The target is a DUF7668 domain-containing protein from Asticcacaulis endophyticus.

Target sequence: MPLVWKGIFVEIVSRFISGDYALSSRPVGVCEITPDRAEFIAAQIASYGDDLIELSDETWSRSVYVWMDGYWEVIIDLCMKDQGVSDLALLAKIYEGEDEKFIFKVESVYVP

Starting nanobody, numbered sequentially along the chain: EVQLLESGGGLVQPGGSLRLSCAASGRLSDMLFVAWFRQAPGKERELVSEIIVRTFTDYADSVKGRFTISRDNSKNTLYLQMNSLKPEDTAVYYCNARLTRRGLVANYWGQGTLVTVSS

Predicted starting complex, target first:
């Protein structure tokens, strides 16, 4: 996982921890999440039975990114207070934008 | 491990309809993503539609309202219903399925089925 991508995902998870599931306050290059998807993500996290915490370095050894012919598909296991790195996954896409910048779109949070 | 076999492609007039099927040898209900991609001559392969298991279904902007992705777990089959077909929908359509488990990614592709939209 590239370092610049790791930094952006850390910031995204920080927003979720603070209750900003729509990413209304977000880093440059991160898409806002629609209200219906934000509500779903909040419910998945709340119903998991443990408290979401900041991403730990252990999650990066389990994370995956796959080129899908126009975007990167990214899967990151979220970290929980009592469980550490969990099976609750963040699903995202990364697009190449203009001027060699990346665009990050969170698709869902889900237990596989 | 998992083999995907598409069918239902063919020649159709503009405005017509086709239903693509993808039969799988492994359980599609175990996959995190099941999807249709397409590749037109001289272009890169692009995502047409996908189901993220028990979360969301998404479509490319160019097919919204015309195409419907679905699956039948009892038949272990993924479908793409294509209505109001246009010449720009001409492509080889590929079935795709992905499984993620503890840092492992299994990414399966079918061989494709040709759809030609022409008068």
């Amino acid at each position: 996982m590239p370092l610049v991508w790791k930094g952006i995902f850390v910031e995204i998870v920080s927003r979720f921890i603070s209750g900003d599931y729509a990413l209304s306050s977000r880093p440059v290059g991160v898409c806002e999440i629609t209200p219906d998807r934000a509500e779903f993500i909040a419910a998945q996290i709340a119903s998991y039975g443990d408290d979401l915490i900041e991403l730990s370095d252990e999650t990066w050894s389990r994370s995956v990114y796959v080129w899908m012919d126009g975007y990167w598909e990214v899967i990151i296991d979220l970290c929980m207070k009592d469980q550490g790195v969990s099976d609750l996954a963040l699903l995202a896409k990364i697009y190449e934008g203009e001027d060699e910048k990346f665009i990050f779109k969170v698709e869902s949070v889900y237990v596989p | 491990e998992v083999q995907l076999l598409e069918s239902g492609g063919g020649l159709v007039q503009p405005g017509g309809s086709l239903r693509l099927s993808c039969a799988a040898s492994g359980r599609l209900s175990d996959m995190l993503f099941v999807a249709w991609f397409r590749q037109a001559p001289g272009k890169e392969r692009e995502l047409v539609s996908e189901i993220i298991v028990r979360t969301f279904t998404d479509y490319a902007d160019s097919v919204k309202g015309r195409f419907t992705i679905s699956r039948d777990n009892s038949k272990n089959t993924l479908y793409l219903q294509m209505n109001s077909l246009k010449p720009e929908d001409t492509a080889v359509y590929y079935c795709n399925a992905r499984l993620t488990r503890r840092g492992l990614v299994a990414n399966y592709w079918g061989q494709g089925t040709l759809v030609t939209v022409s008068s």

All structures and binding outcomes here come from computation, and none has been measured.

## Mutant 1: F56L

F56L, in the nanobody's CDR2, is predicted to bind much worse than the starting design. F56 lies against target R37 and F40, both helical, and reaches S108 on a strand. Leucine keeps only F40. The salt bridge from binder D58 to target R37 also goes, as do contacts from binder L32 to target Y110 and binder R98 to target E73. A broad, flat ring probably spans this surface better than a branched chain.

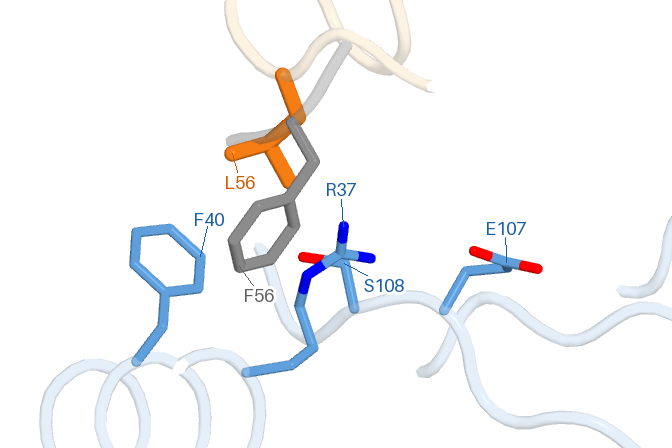
F56L near target R37, F40, E107 and S108, with the old side chain in gray, the new one in orange and target residues in blue. In every panel, a dashed line is a polar contact in that particular model; the text counts only contacts that most of the models share.

## Mutant 2: V53R

With V53R in CDR2, predicted binding is essentially unchanged. Valine rests against target Y110. The arginine mutant is modelled in a different pose, where R53 meets target W67 and W72 and forms a salt bridge with E96. Aromatic rings and a carboxylate are natural partners for arginine, but the new arrangement brings no predicted advantage. The starting design remains the current lead.

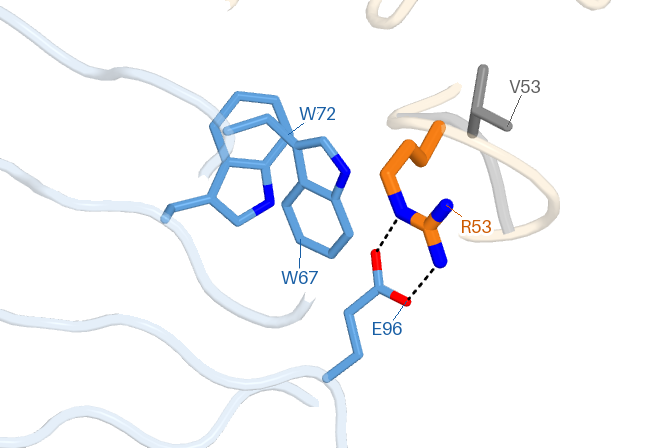
V53R with target W67, W72 and E96, the old binder overlaid on the new pose.

## Mutant 3: L32N

The CDR1 substitution L32N is computed to be strongly unfavorable. L32 sits against target L91 and Y110, a largely nonpolar patch on the strands, and with asparagine the nanobody can no longer be placed reliably. The likely problem is polarity, since an amide here would give up water with few hydrogen-bond partners to replace it.

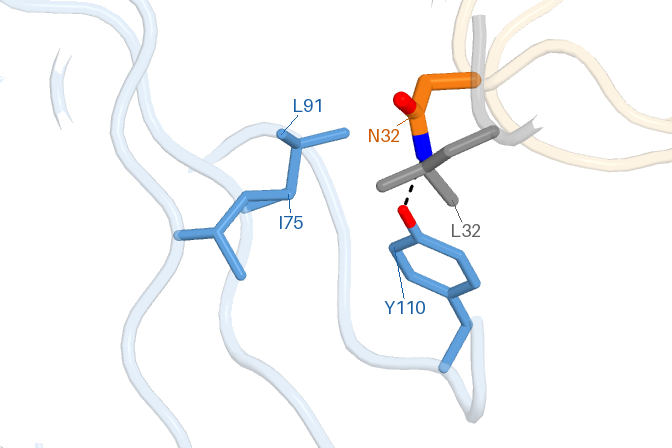
L32N beside target I75, L91 and Y110.

## Mutant 4: F33L and I52G

Combining F33L in CDR1 with I52G in CDR2 gives what is expected to be a much weaker binder. In the current lead, F33 contacts target E73, while I52 only grazes target L91 and E107. The double mutant has no dependable binding pose. Both substitutions remove nonpolar bulk, and glycine may also loosen the backbone, but their effects cannot be separated.

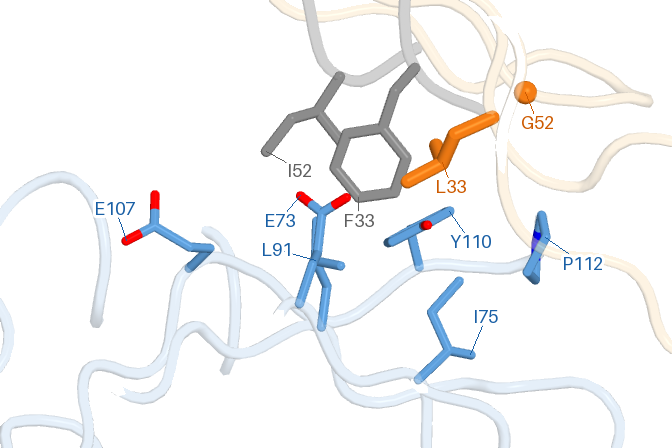
F33L and I52G with target E73, I75, L91, E107, Y110 and P112.

## Mutant 5: F56N

Predicted binding is far weaker with F56N. The ring that covers target R37, F40 and S108 becomes a small polar amide, and the placement of the whole nanobody turns uncertain. Together with F56L, this suggests that the site needs a large nonpolar face, which neither replacement supplies.

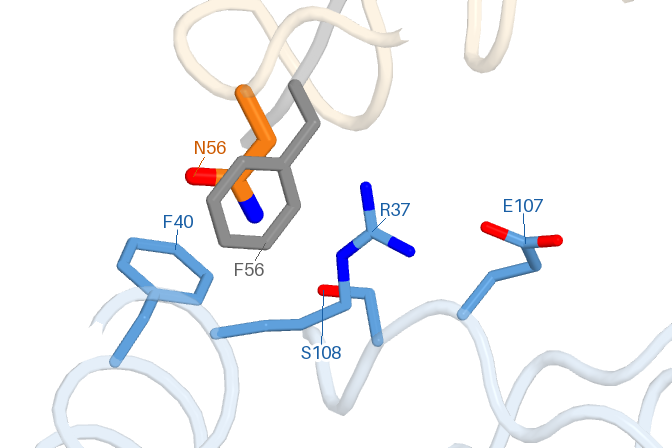
F56N near target R37, F40, E107 and S108.

## Mutant 6: V105L

V105L, in CDR3, is predicted to bind better. Valine touches target V64 and V66, whereas leucine touches V66 and I75. All are nonpolar strand residues, and the longer side chain plausibly fits this patch more fully. Binder R98 loses its packing against target E73 but keeps their salt bridge. This mutant becomes the current lead, and V105L is carried forward.

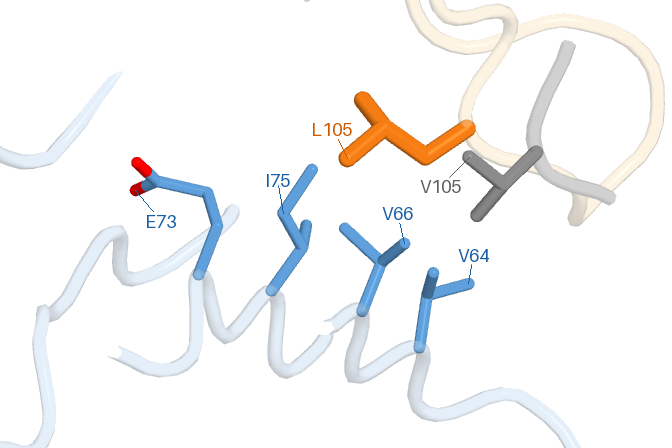
V105L among target V64, V66, E73 and I75.

## Mutant 7: E50A

E50A in CDR2 leaves predicted binding greatly reduced. In the current lead, E50 forms a salt bridge with target K93 while lying close to the like charges of target E73 and E107. Alanine removes both attraction and repulsion, and no trustworthy pose emerges. The pairing with K93 appears to be worth more than the nearby acids cost.

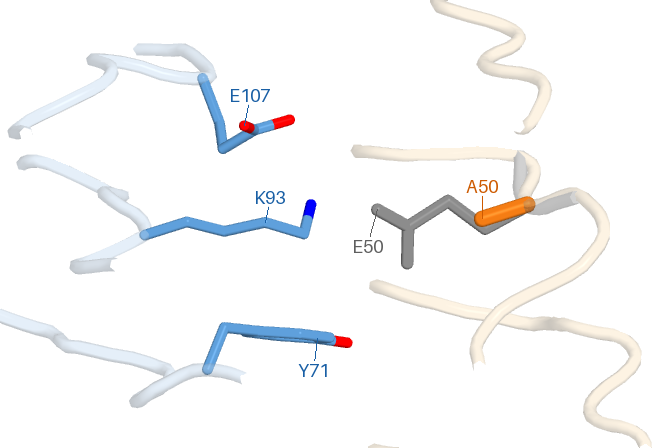
E50A with target Y71, K93 and E107, the mutant overlaid on the earlier design's pose.

## Mutant 8: L105S

The L105S mutant is expected to be a far weaker binder. Leucine covers target V66 and I75, but serine makes no persistent contact with the target. Binder N107 also loses target M68. Binder R102 gains packing against target R62, and binder E50 no longer sits near target E107, yet these shifts do not compensate. The order of leucine, then valine, then serine suggests that this position rewards nonpolar reach.

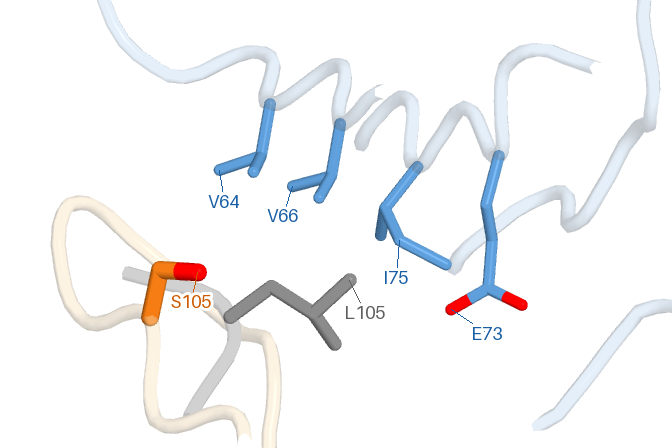
L105S among target V64, V66, E73 and I75.

## Mutant 9: F56L

F56L, now on the V105L background, is again computed to be highly unfavorable. In this lead, F56 lies along target D36, R37 and F40. Leucine leaves those helical residues and only brushes target E107 and S108, while neighboring binder T55 loses target F40. The change in CDR3 does not appear to relieve the need for the ring in CDR2.

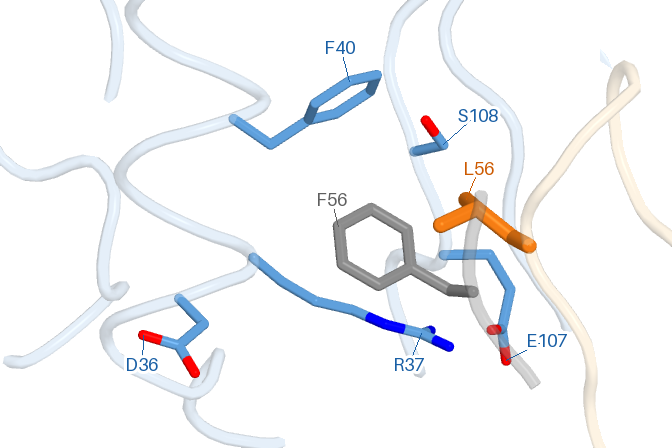
F56L with target D36, R37, F40, E107 and S108.

## Mutant 10: R98Y

With R98Y in CDR3, the nanobody is predicted to bind much worse. R98 lays its side chain against target M68 and forms a salt bridge with target E73. The tyrosine mutant does not settle into a reliable pose. Tyrosine could offer a surface to methionine, but it is neutral and stiffer, so the lost charge pairing is a likely cause, perhaps along with poor fit.

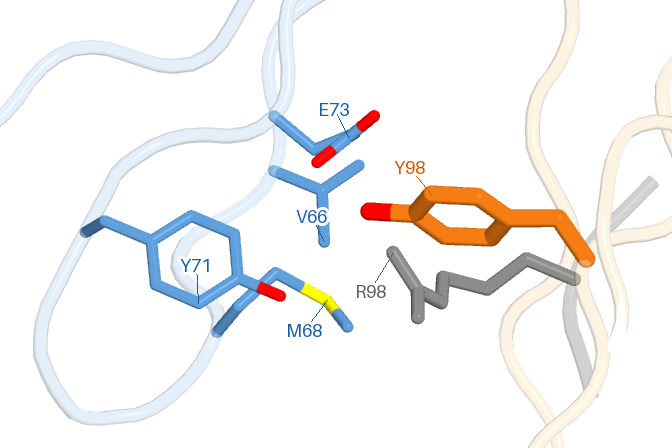
R98Y near target V66, M68, Y71 and E73.

## Mutant 11: F56P

Predicted binding is sharply reduced by F56P. Proline keeps phenylalanine's contacts with target D36 and F40, and a backbone hydrogen bond replaces the packing against R37. Binder I52 shifts from target E107 to L91, binder T55 gains a hydrogen bond to target S108, and the salt bridge from framework R45 to target D69 disappears. Although several contacts survive, proline's small ring probably buries much less surface and may constrain the loop.

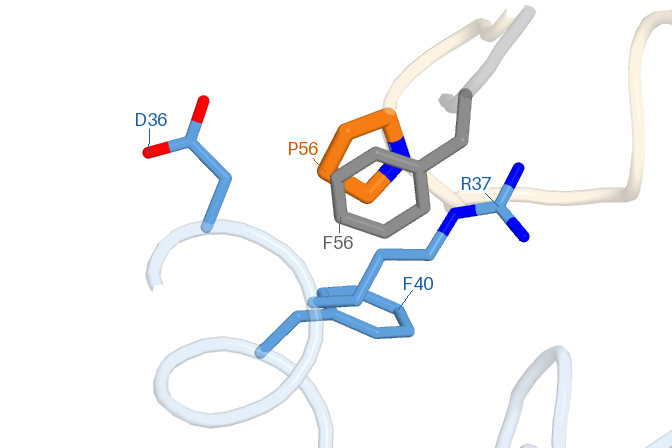
F56P against target D36, R37 and F40.

## Mutant 12: I52L and L105S

I52L and L105S together are expected to give a much weaker binder. In the current lead, I52 contacts target E107 and L105 contacts target V66 and I75. With both replaced, the binding pose is unresolved. L105S alone already brings a large predicted loss, so this mutant says little about leucine at position 52.

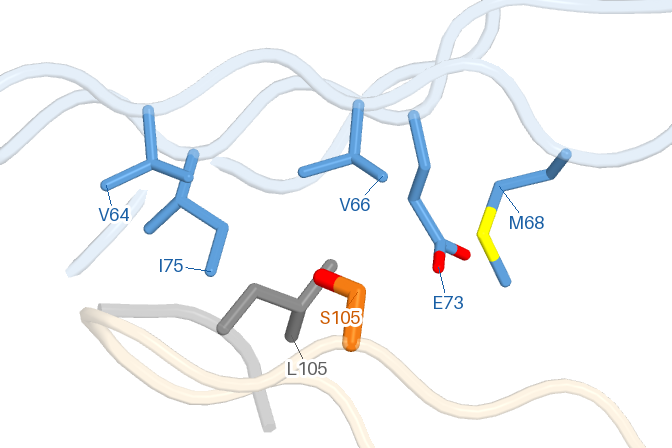
L105S with target V64, V66, M68, E73 and I75.

## Mutant 13: T55S and F56M

The adjacent CDR2 substitutions T55S and F56M make predicted binding far weaker. T55 and F56 both lean on target F40, and F56 also covers D36 and R37. The mutant cannot be positioned with confidence. Serine lacks threonine's methyl group, and methionine is flexible where phenylalanine is flat. The result fits the other replacements of F56, though neither substitution is isolated here.

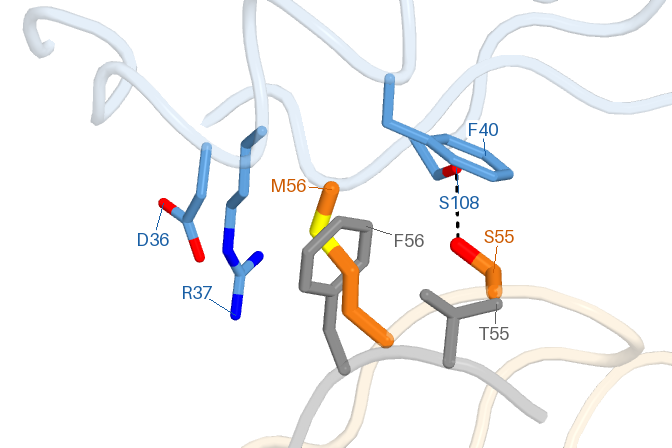
T55S and F56M near target D36, R37, F40 and S108.

## Mutant 14: N107F

N107F, in the nanobody's CDR3, is predicted to bind worse. Asparagine contacts target M68, and phenylalanine keeps that contact while adding target V66. Binder V53 gains target S108 and binder R98 regains packing against target E73, but binder T55 loses target F40. A ring looks chemically suited to valine and methionine, and the contacts do not clearly explain the decline. V105L remains the only substitution retained.

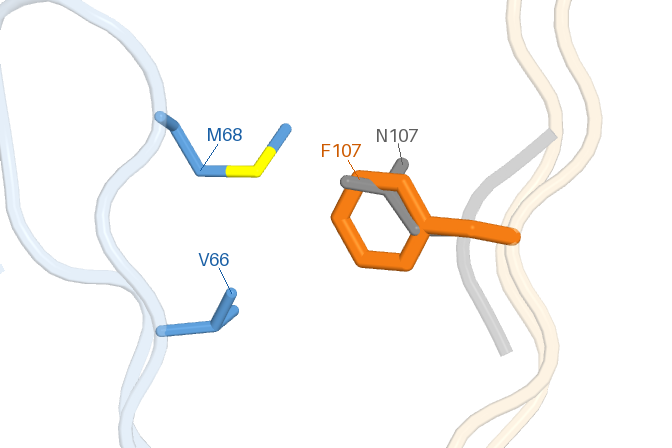
N107F beside target V66 and M68.

## Mutant 15: T55R

Predicted binding is improved by T55R in CDR2. Like threonine, arginine rests against target F40, with no new salt bridge. Around it, binder V53 gains target F40 and S108, binder F33 gains target E107, and binder D58 is no longer close to the like charge of E107. The long side chain may suit the aromatic ring and help the loop seat more closely. This mutant, carrying T55R and V105L, becomes the current lead.

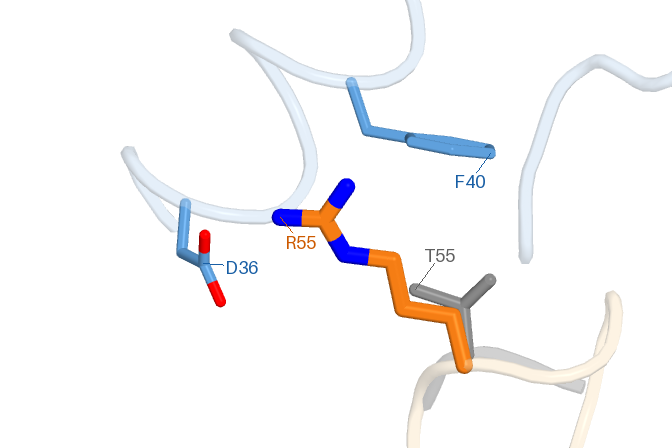
T55R near target D36 and F40.

## Mutant 16: I52F

The CDR2 substitution I52F is computed to be very unfavorable. Isoleucine lies against target E107, and with phenylalanine no convincing pose is found. The larger, rigid ring may crowd the target's strands or disturb the loop that presents binder residues 53 to 56. Without a reliable structure, either explanation is tentative.

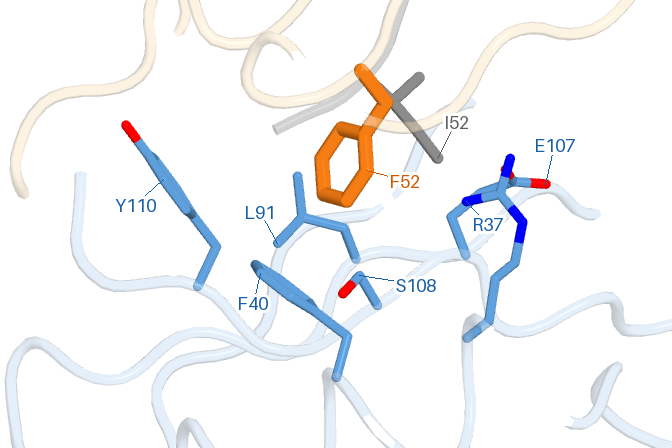
I52F with target R37, F40, L91, E107, S108 and Y110.

## Mutant 17: L32A and A106L

L32A in CDR1 together with A106L in CDR3 is expected to give a stronger binder. A32 keeps leucine's contact with target Y110 but gives up L91. Position 106 has no lasting target contact as either alanine or leucine. Target Y110 gains a hydrogen bond from binder T100 and loses one from binder R54, while binder R98 comes near the like charge of target K93.

Neither substitution can be credited alone. Still, alanine is tolerated in this pair, which supports the idea that the trouble with L32N is polarity more than size. Both substitutions are carried forward.

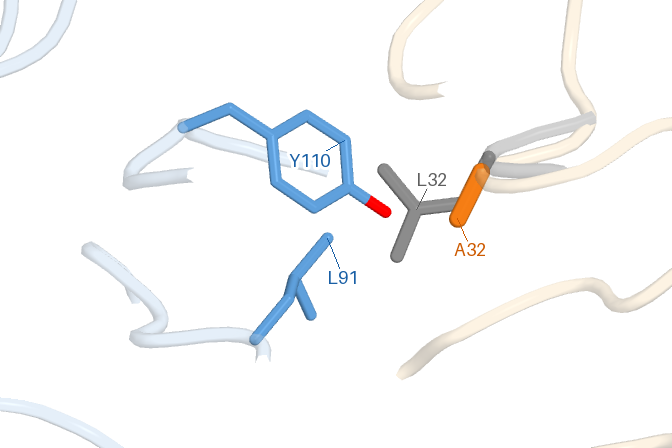
L32A beside target L91 and Y110.

## The final design

The best design overall carries L32A, T55R, V105L and A106L. It is predicted to bind much better than the starting nanobody, and its interface is modelled with confidence.

Final sequence: EVQLLESGGGLVQPGGSLRLSCAASGRLSDMAFVAWFRQAPGKERELVSEIIVRRFTDYADSVKGRFTISRDNSKNTLYLQMNSLKPEDTAVYYCNARLTRRGLLLNYWGQGTLVTVSS

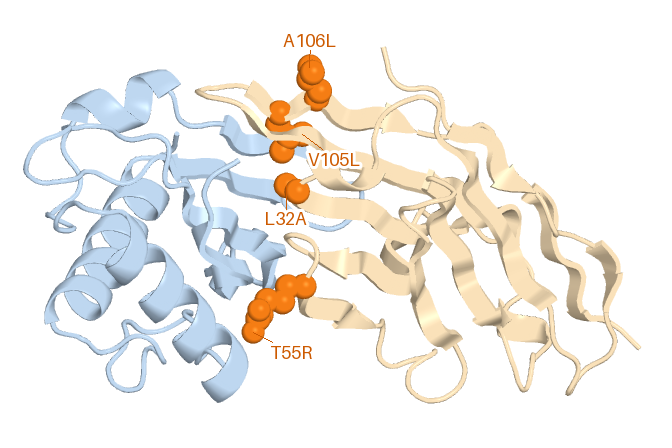
The final complex, with the target in pale blue, the binder in pale orange and the side chains that differ from the start as orange spheres.

## What the predictions favor

At the target's helical D36, R37 and F40, the predictions favor phenylalanine at binder position 56, with arginine at 55 sharing F40. On the strands, they favor leucine at binder 105 against target V66 and I75. A nonpolar residue suits binder 32 beside target Y110, and alanine suffices there when accompanied by A106L. Isoleucine remains the choice at binder 52, next to target E107.

Charge pairing also appears central. The predictions favor an acid at binder 50 for target K93 and arginine at binder 98 for target E73, even with like charges nearby. The final model also pairs binder D58 with target R37 and binder R45 with target D69, while framework F37, L47 and W109 cover the target's loop residues M68 and Y71. These positions are not varied, so their importance is inferred from the structure alone.

The predictions argue against replacing the ring at binder 56, putting small polar residues at 32 or 105, and removing the charge at 50 or 98. They also disfavor phenylalanine at binder 52 or 107, even though at 107 it reaches more of the target.